# Side-chain preferences of a minibinder against a single-strand DNA-binding protein

The target is a single-strand DNA-binding protein from Geodermatophilaceae, or possibly one domain of it. The site is a surface of β-strands and neighbouring loops, where valines lie among arginines and small residues.

Target sequence: MSVAVIDRNTVVLRGRMSAPAELTSLPSGDTLVSFRIVVRRPEPRARGQSVDVLTCITYDRALQRRVAAWEAGEVIEVEGALQRRFWRTPGGTASVCEVNCRRGRKVPRASGATKAPRAERTGQSR

Starting sequence of the 81-residue minibinder: GVRVRVRVSEEDARELEELAREDEDIEASRLPGNTLEIRASSLQALDQFGAAALYFLGIPMWLNKKKNVVKVRGKRYEVEQ

Modelled complex:
Amino acid sequence: MSVAVIDRNTVVLRGRMSAPAELTSLPSGDTLVSFRIVVRRPEPRARGQSVDVLTCITYDRALQRRVAAWEAGEVIEVEGALQRRFWRTPGGTASVCEVNCRRGRKVPRASGATKAPRAERTGQSR
Amino acid sequence: GVRVRVRVSEEDARELEELAREDEDIEASRLPGNTLEIRASSLQALDQFGAAALYFLGIPMWLNKKKNVVKVRGKRYEVEQ
Repeated sequence: MSVAVIDRNTVVLRGRMSAPAELTSLPSGDTLVSFRIVVRRPEPRARGQSVDVLTCITYDRALQRRVAAWEAGEVIEVEGALQRRFWRTPGGTASVCEVNCRRGRKVPRASGATKAPRAERTGQSR
Repeated sequence: GVRVRVRVSEEDARELEELAREDEDIEASRLPGNTLEIRASSLQALDQFGAAALYFLGIPMWLNKKKNVVKVRGKRYEVEQ
């Protein structure tokens, strides 16, 4: 039996947004939004690295609006396809891997125990 | 390599110095005036260090490669090559 003719390419990442998103106007008139996510490596730190900084892009207008409001340090989760972009340089062909995101959200703080204080009284110790 | 001189609190300086000791591509040293000098083997190494600082220490630190600056807690610092 032939294995599925439809390829699978799904990446889900949860991590911290490393910097504000960047918007780029394309010659077509479309907008590309790019941003980076910091994800901890599960293995011991090899060669001095303990996190990965991964590039994400999106062409989806609804997601672009949401991502544009996210700040560095926000915990986010994204889903998309991993793709490799190539271009020529004087030193030869260069490439980068990017996650082309279809979905994304901020990850809310756990428990939801945070409540707006009535007055700043006991919280002054911080 | 590259370097940047950032003005940080005593606590941030201590935490960044400790983090730098665990990264073979990074050296950090104190200068007068609450200034921490961070030397990196490359812009990529500096970028990676900022990501680690954000993740492990909660210190918002990131490299804008296009403008050749580092932001630390919202303040901009020029990177020297």

Every structure here is a model, and every reported gain or loss is a computational estimate, not a measurement.

Each step mutates the best design so far, called the parent. Mutated residues always belong to the binder, whose second helix initially supplies most of the contacts.

## 1. Asp23 to Ser, Tyr55 to Glu

Asp23 has no steady target contact, while Tyr55, in the second helix, packs against the target's Val38, Arg40 and Val51. Predicted binding after these mutations is much weaker. No reliable complex emerges. Glutamate might seem to suit a nearby arginine, but it probably cannot replace a ring covering two valines.

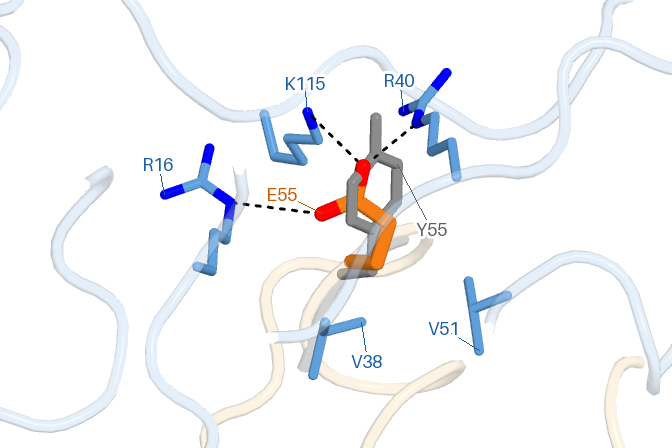
Tyr55 to Glu beside the target's Val38, Arg40 and Val51, with the old side chain gray, the new one orange and target residues blue. Dashes in these pictures mark polar contacts in a single prediction; the text follows the consensus of the predictions, so the two can differ.

## 2. Leu54 to Ile, Glu78 to Arg

Leu54 rests on the target's Ser18 and Gly73; Glu78 makes no lasting contact. The variant likely ranks below the parent as a binder. Ile54 only grazes the target, Arg78 stays unengaged, and the binder shifts, losing the salt bridge from its Lys66 to the target's Glu22. Isoleucine's branch near the backbone may fit this spot poorly.

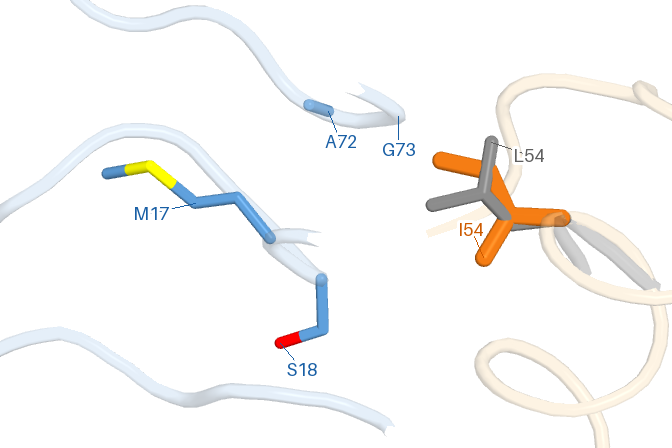
Leu54 to Ile near the target's Met17, Ser18 and Gly73, with the old binder laid onto the new pose.

## 3. Glu22 to Ala, Gln48 to Thr

The binder's Glu22 brushes the target's Gly48. Its Gln48 packs against the target's Gln49 and hydrogen-bonds to the backbone of Val51. In the models, the variant underperforms the parent. Ala22 makes only glancing contacts. Thr48 keeps the packing but loses the hydrogen bond, plausibly because it is too short.

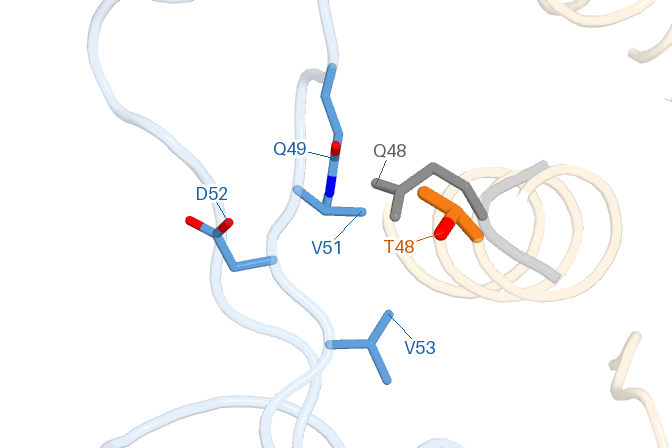
Gln48 to Thr beside the target's Gln49 and Val51.

## 4. Leu54 to Phe, Tyr55 to Asp

These neighbours together cover the target's Ser18, Gly73, Val38, Arg40 and Val51. The pair of mutations seems to hurt predicted binding severely. The binder finds no dependable placement. Phenylalanine may crowd position 54, while aspartate puts charge against nonpolar surface.

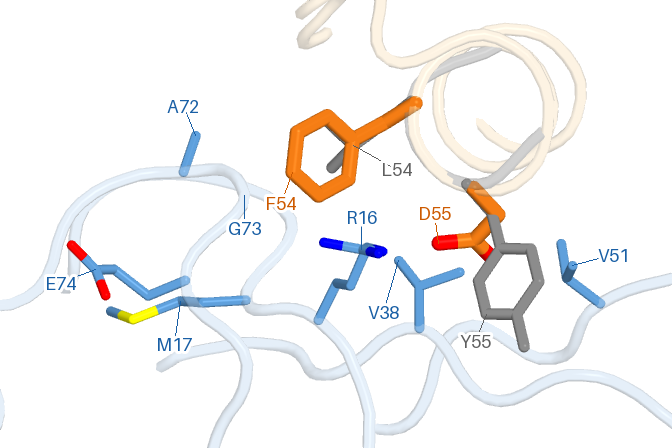
Leu54 to Phe and Tyr55 to Asp near the target's Val38, Val51 and Gly73, with the variant laid onto the parent's pose.

## 5. Glu22 to Asp, Tyr55 to Asp

The binder's Glu22 is peripheral, whereas Tyr55 lies across the target's Val38, Arg40 and Val51. The modelled association seems to deteriorate sharply, leaving no credible pose. Three variants now share an acid at 55 and this result, which implicates that position without isolating it.

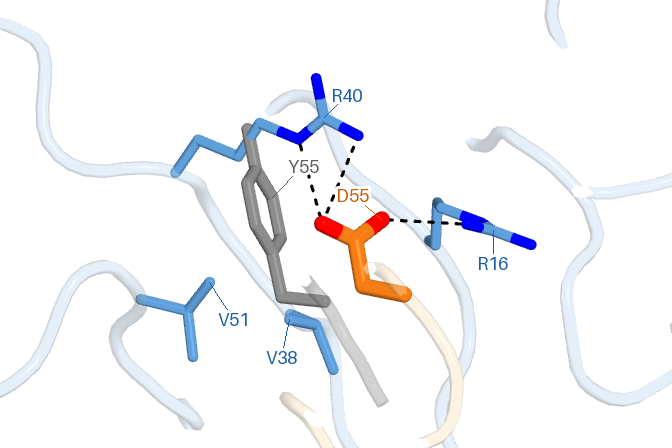
Tyr55 to Asp near the target's Arg16, Val38, Arg40 and Val51.

## 6. Glu24 to Gln, Gln48 to Asn, Tyr55 to Phe

Glu24 skims the target's Arg47, Gln48 bonds to its Val51 backbone, and Tyr55 covers Val38, Arg40 and Val51. Together, the mutations are predicted to hurt binding greatly. Conservative as they are, they yield no trustworthy complex. Asparagine's shorter reach or the missing tyrosine hydroxyl could be responsible.

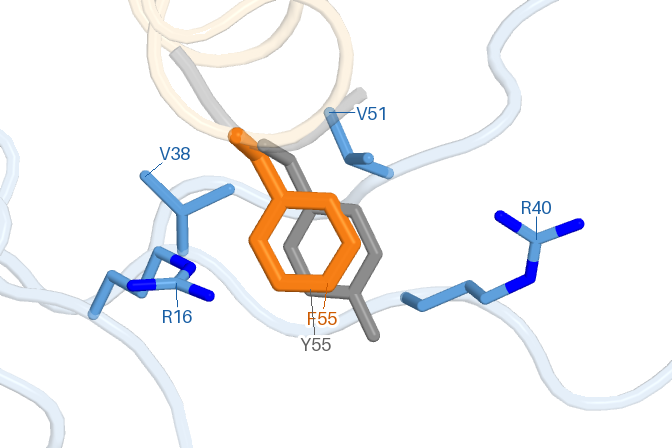
Tyr55 to Phe near the target's Val38, Arg40 and Val51.

## 7. Asp47 to Asn, Leu54 to Phe, Leu63 to Met

Asp47 forms a salt bridge with the target's Arg36, which Leu63 touches lightly; Leu54 meets Ser18 and Gly73. Computed binding after the mutations is far weaker. The arrangement of the complex becomes uncertain. Asparagine removes the charge that pairs with Arg36, and phenylalanine may again be too bulky.

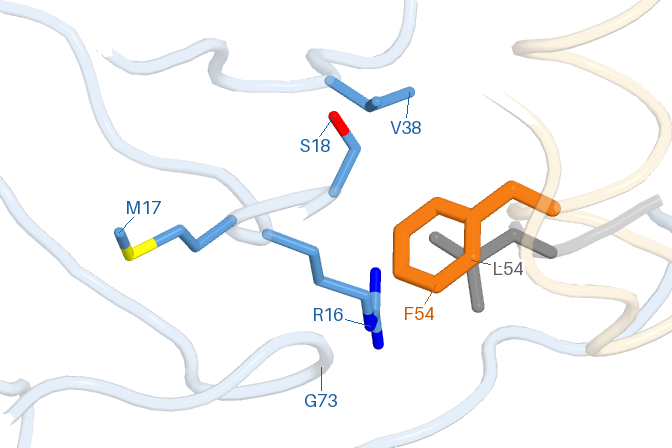
Leu54 to Phe near the target's Arg16, Ser18 and Gly73.

## 8. Ala51 to Phe, Phe56 to Trp

Ala51 sits against the target's Val38, and Phe56 against its Arg40, Ser50 and Val51. This variant likely ranks far below the parent. With no convincing pose to inspect, one can only infer that larger side chains hold the helix away from the strands.

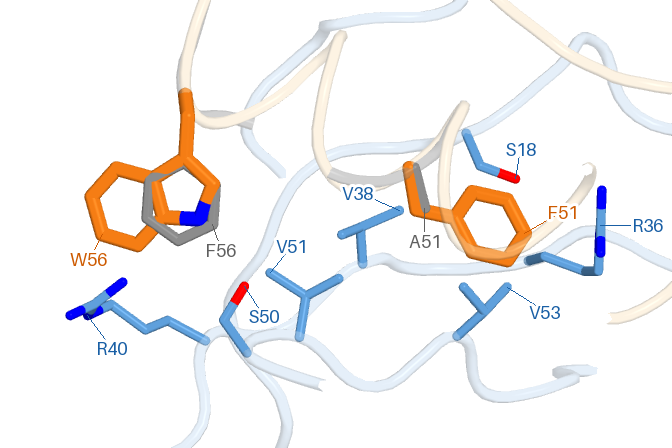
Ala51 to Phe and Phe56 to Trp near the target's Val38, Arg40 and Val51, with the variant laid onto the parent's pose.

## 9. Glu22 to Trp, Leu54 to Tyr

The binder's Glu22 scarcely reaches the target's Gly48, while Leu54 packs against Ser18 and Gly73. Assessed computationally, the variant underperforms the parent by a wide margin. It has no well-defined placement, as with both earlier rings at 54, although the tryptophan may contribute.

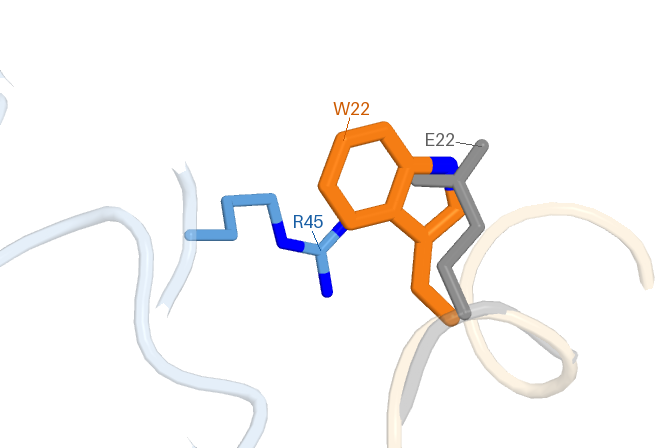
Glu22 to Trp near the target's Arg45, with the variant laid onto the parent's pose.

## 10. Gln48 to Tyr, Ala52 to Lys

Gln48 engages the target's Gln49 and Val51 backbone; Ala52 just brushes Val51. These mutations seem to help predicted binding, and the variant becomes the parent.

Tyr48 packs against the target's Gln49, Val51 and Val53 and hydrogen-bonds to the Val53 backbone. Lys52 bonds to Gln49 and lies against Val51. The binder shifts, its Tyr55 trading the target's Val51 for Arg16 and its Lys66 losing the salt bridge. Both new side chains combine a nonpolar body with a polar tip, which probably suits valines flanked by polar groups.

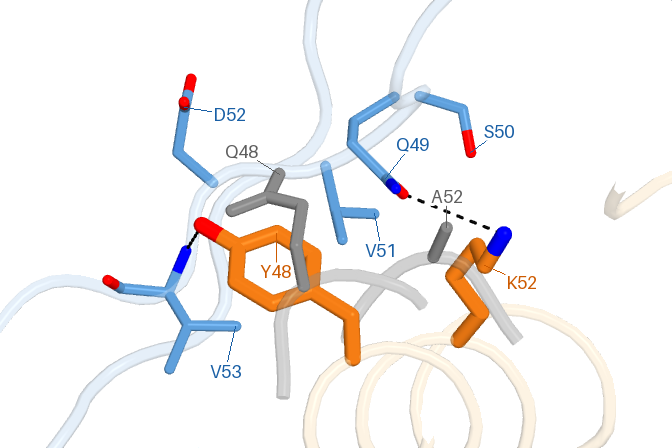
Gln48 to Tyr and Ala52 to Lys beside the target's Gln49, Val51 and Val53.

## 11. Tyr48 to Met, Ala51 to Arg, Tyr55 to Phe

Tyr48 spans the target's Gln49, Val51 and Val53, Ala51 meets Val38, and Tyr55 covers Arg16, Val38 and Arg40. The computed association seems to deteriorate greatly, and no reliable pose remains. Methionine cannot reproduce the tyrosine's hydrogen bond, and arginine brings bulk and positive charge near the target's Arg36; either could matter.

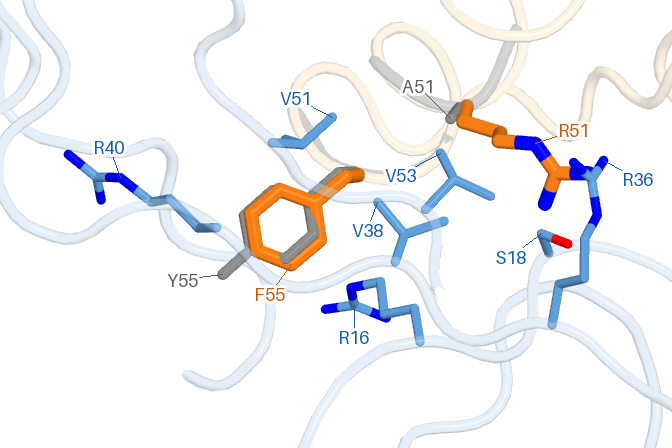
Ala51 to Arg and Tyr55 to Phe near the target's Arg36, Val38 and Arg40, with the variant laid onto the parent's pose.

## 12. Glu22 to Leu, Ala51 to Ile

In this parent, Glu22 has no steady contact, and Ala51 still faces the target's Val38. The mutations are expected to hurt binding badly. The complex cannot be modelled with confidence. Isoleucine would suit a valine chemically, so lack of room is the likelier explanation.

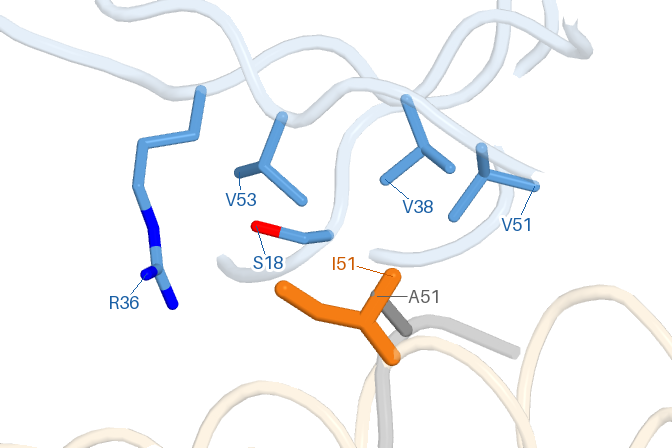
Ala51 to Ile near the target's Arg36, Val38 and Val53.

## 13. Pro60 to Ile, Trp62 to Tyr, Glu78 to Arg

Pro60, in a loop, and Glu78 lack steady contacts; Trp62, on a strand, packs against the target's Ala19 and Pro20. Predicted binding after these mutations is stronger, and all three are carried into the new parent.

Ile60 reaches the target's Ala72 and Gly73, Tyr62 adds Ala72 to the tryptophan's contacts, and Arg78 remains unengaged. Covering these small residues plausibly helps, though no mutation can be credited alone. Elsewhere, the binder's Glu22 bonds to the target's Ser125. Tyr48 leaves Val53 to bond with the Ser50 and Val51 backbone, and Lys52 loses its bond to Gln49.

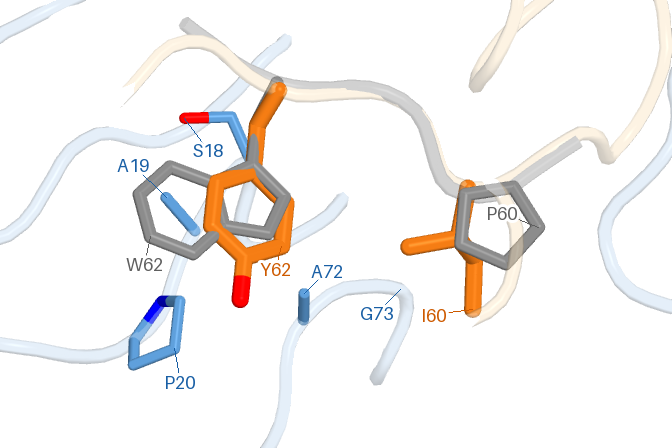
Pro60 to Ile and Trp62 to Tyr beside the target's Ala19, Pro20, Ala72 and Gly73.

## 14. Glu22 to Met, Leu57 to Ser, Ile60 to Lys

The binder's Glu22 bonds to the target's Ser125, Leu57 grazes Arg118 and Arg121, and Ile60 covers Ala72 and Gly73. The variant likely ranks far below the parent. Met22 loses contact, while Ser57 and Lys60 touch only lightly. Losing both a hydrogen bond and nonpolar packing may explain the decline.

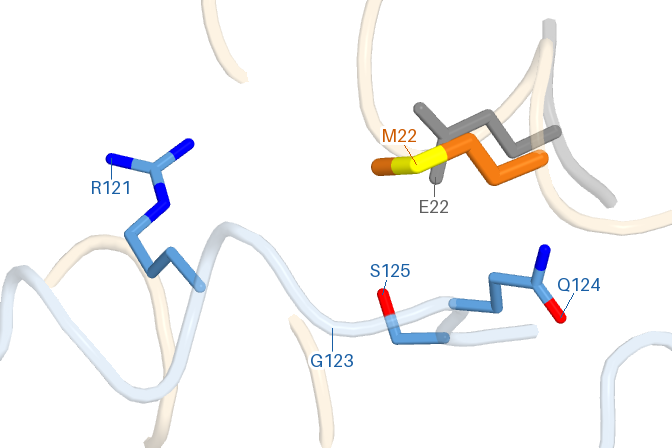
Glu22 to Met near the target's Arg121 and Ser125.

## 15. Asp12 to Gln, Glu24 to Pro, Phe56 to Tyr

Asp12 has no steady contact, Glu24 now forms a salt bridge with the target's Arg126, and Phe56 packs against Arg40, Ser50, Val51 and Arg121. As modelled, the variant greatly underperforms the parent. Neither Gln12 nor Pro24 engages the target, and the binder shifts. Tyr56 hydrogen-bonds to the backbone of the target's Gly48 and Ser50 but packs only against Val51. The new bonds apparently do not repay the lost packing and salt bridge.

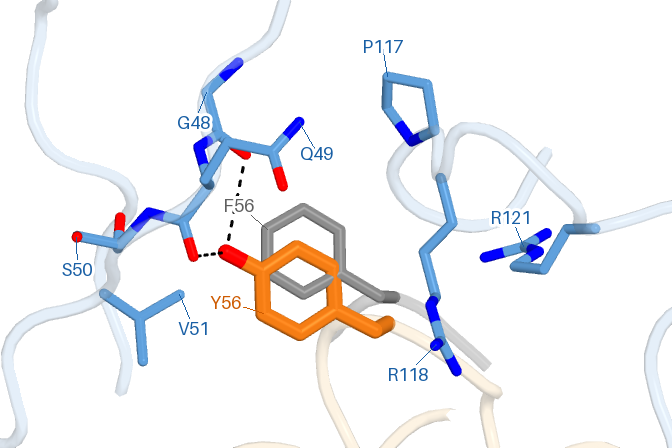
Phe56 to Tyr near the target's Gly48, Ser50, Val51 and Arg121.

## 16. Ala51 to Leu, Leu54 to Ala

Ala51 contacts the target's Val38, and Leu54 now lies against Arg16 and Gly73. The exchange seems to hurt predicted binding severely, leaving no credible complex. Although composition is unchanged, it probably crowds one spot and leaves a gap at the other.

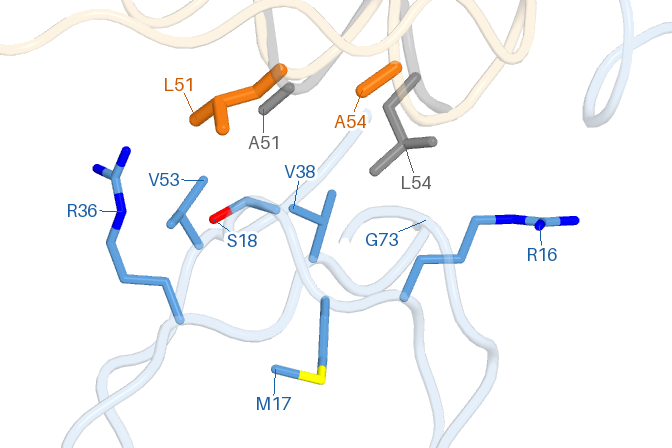
Ala51 to Leu and Leu54 to Ala near the target's Arg16, Val38 and Gly73.

## 17. Glu24 to Pro, Ala45 to Asp

Glu24 packs and pairs with the target's Arg126; Ala45 has no steady contact. The modelled association seems to deteriorate sharply. Pro24 still touches Arg126 but cannot form the salt bridge, Asp45 makes no lasting contact, and the binder's Glu22 loses the target's Ser125. Together with step 15, this suggests that the charge or backbone shape at 24 matters.

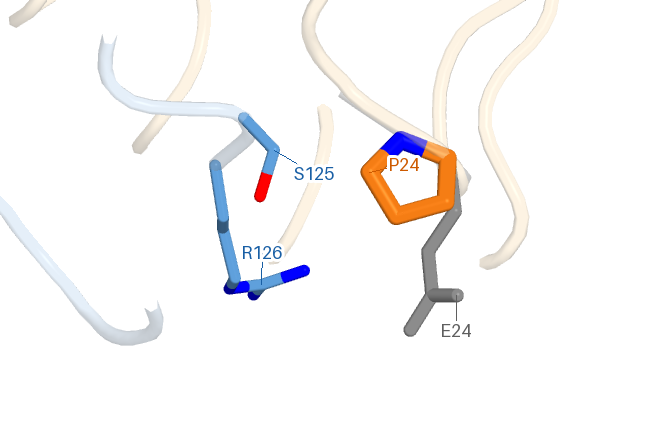
Glu24 to Pro beside the target's Ser125 and Arg126.

## The final design and what the target favors

The best design is that of step 13, carrying Tyr48, Lys52, Ile60, Tyr62 and Arg78. It is predicted to bind far better than the start, through a confidently modelled interface.

Final sequence: GVRVRVRVSEEDARELEELAREDEDIEASRLPGNTLEIRASSLQALDYFGAKALYFLGIIMYLNKKKNVVKVRGKRYRVEQ

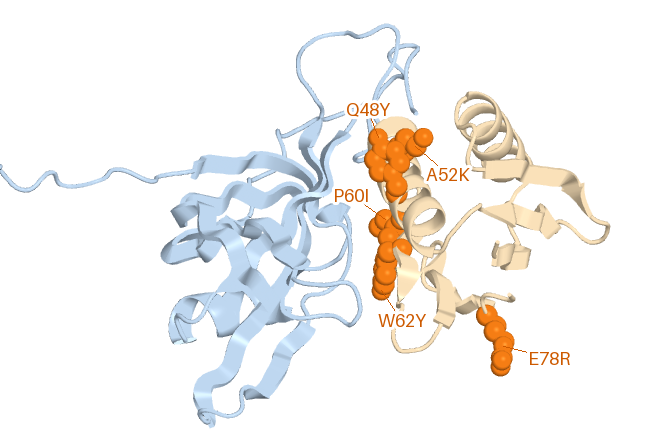
The final complex, with the target pale blue, the binder pale orange and side chains that differ from the start shown as orange spheres.

The predictions favor a closely fitted second helix. Tyrosine at 48, introduced with lysine at 52, supplies packing and backbone hydrogen bonds around the target's Val51. Alanine at 51 fits against Val38, leucine at 54 covers Arg16 and Gly73, and Tyr55 and Phe56 spread their rings over valines and arginines. Beyond the helix, Ile60 and Tyr62 cover the target's small residues at 19, 20, 72 and 73. Acidic side chains are favored where they meet polar partners: the binder's Asp47 with Arg36, Glu24 with Arg126, and Glu22 with Ser125.

The models argue against enlarging position 51, replacing Leu54 or Phe56, putting an acid at 55, shortening 48, or placing proline at 24. Because every step combines mutations, these preferences are inferences, firmest where several variants agree.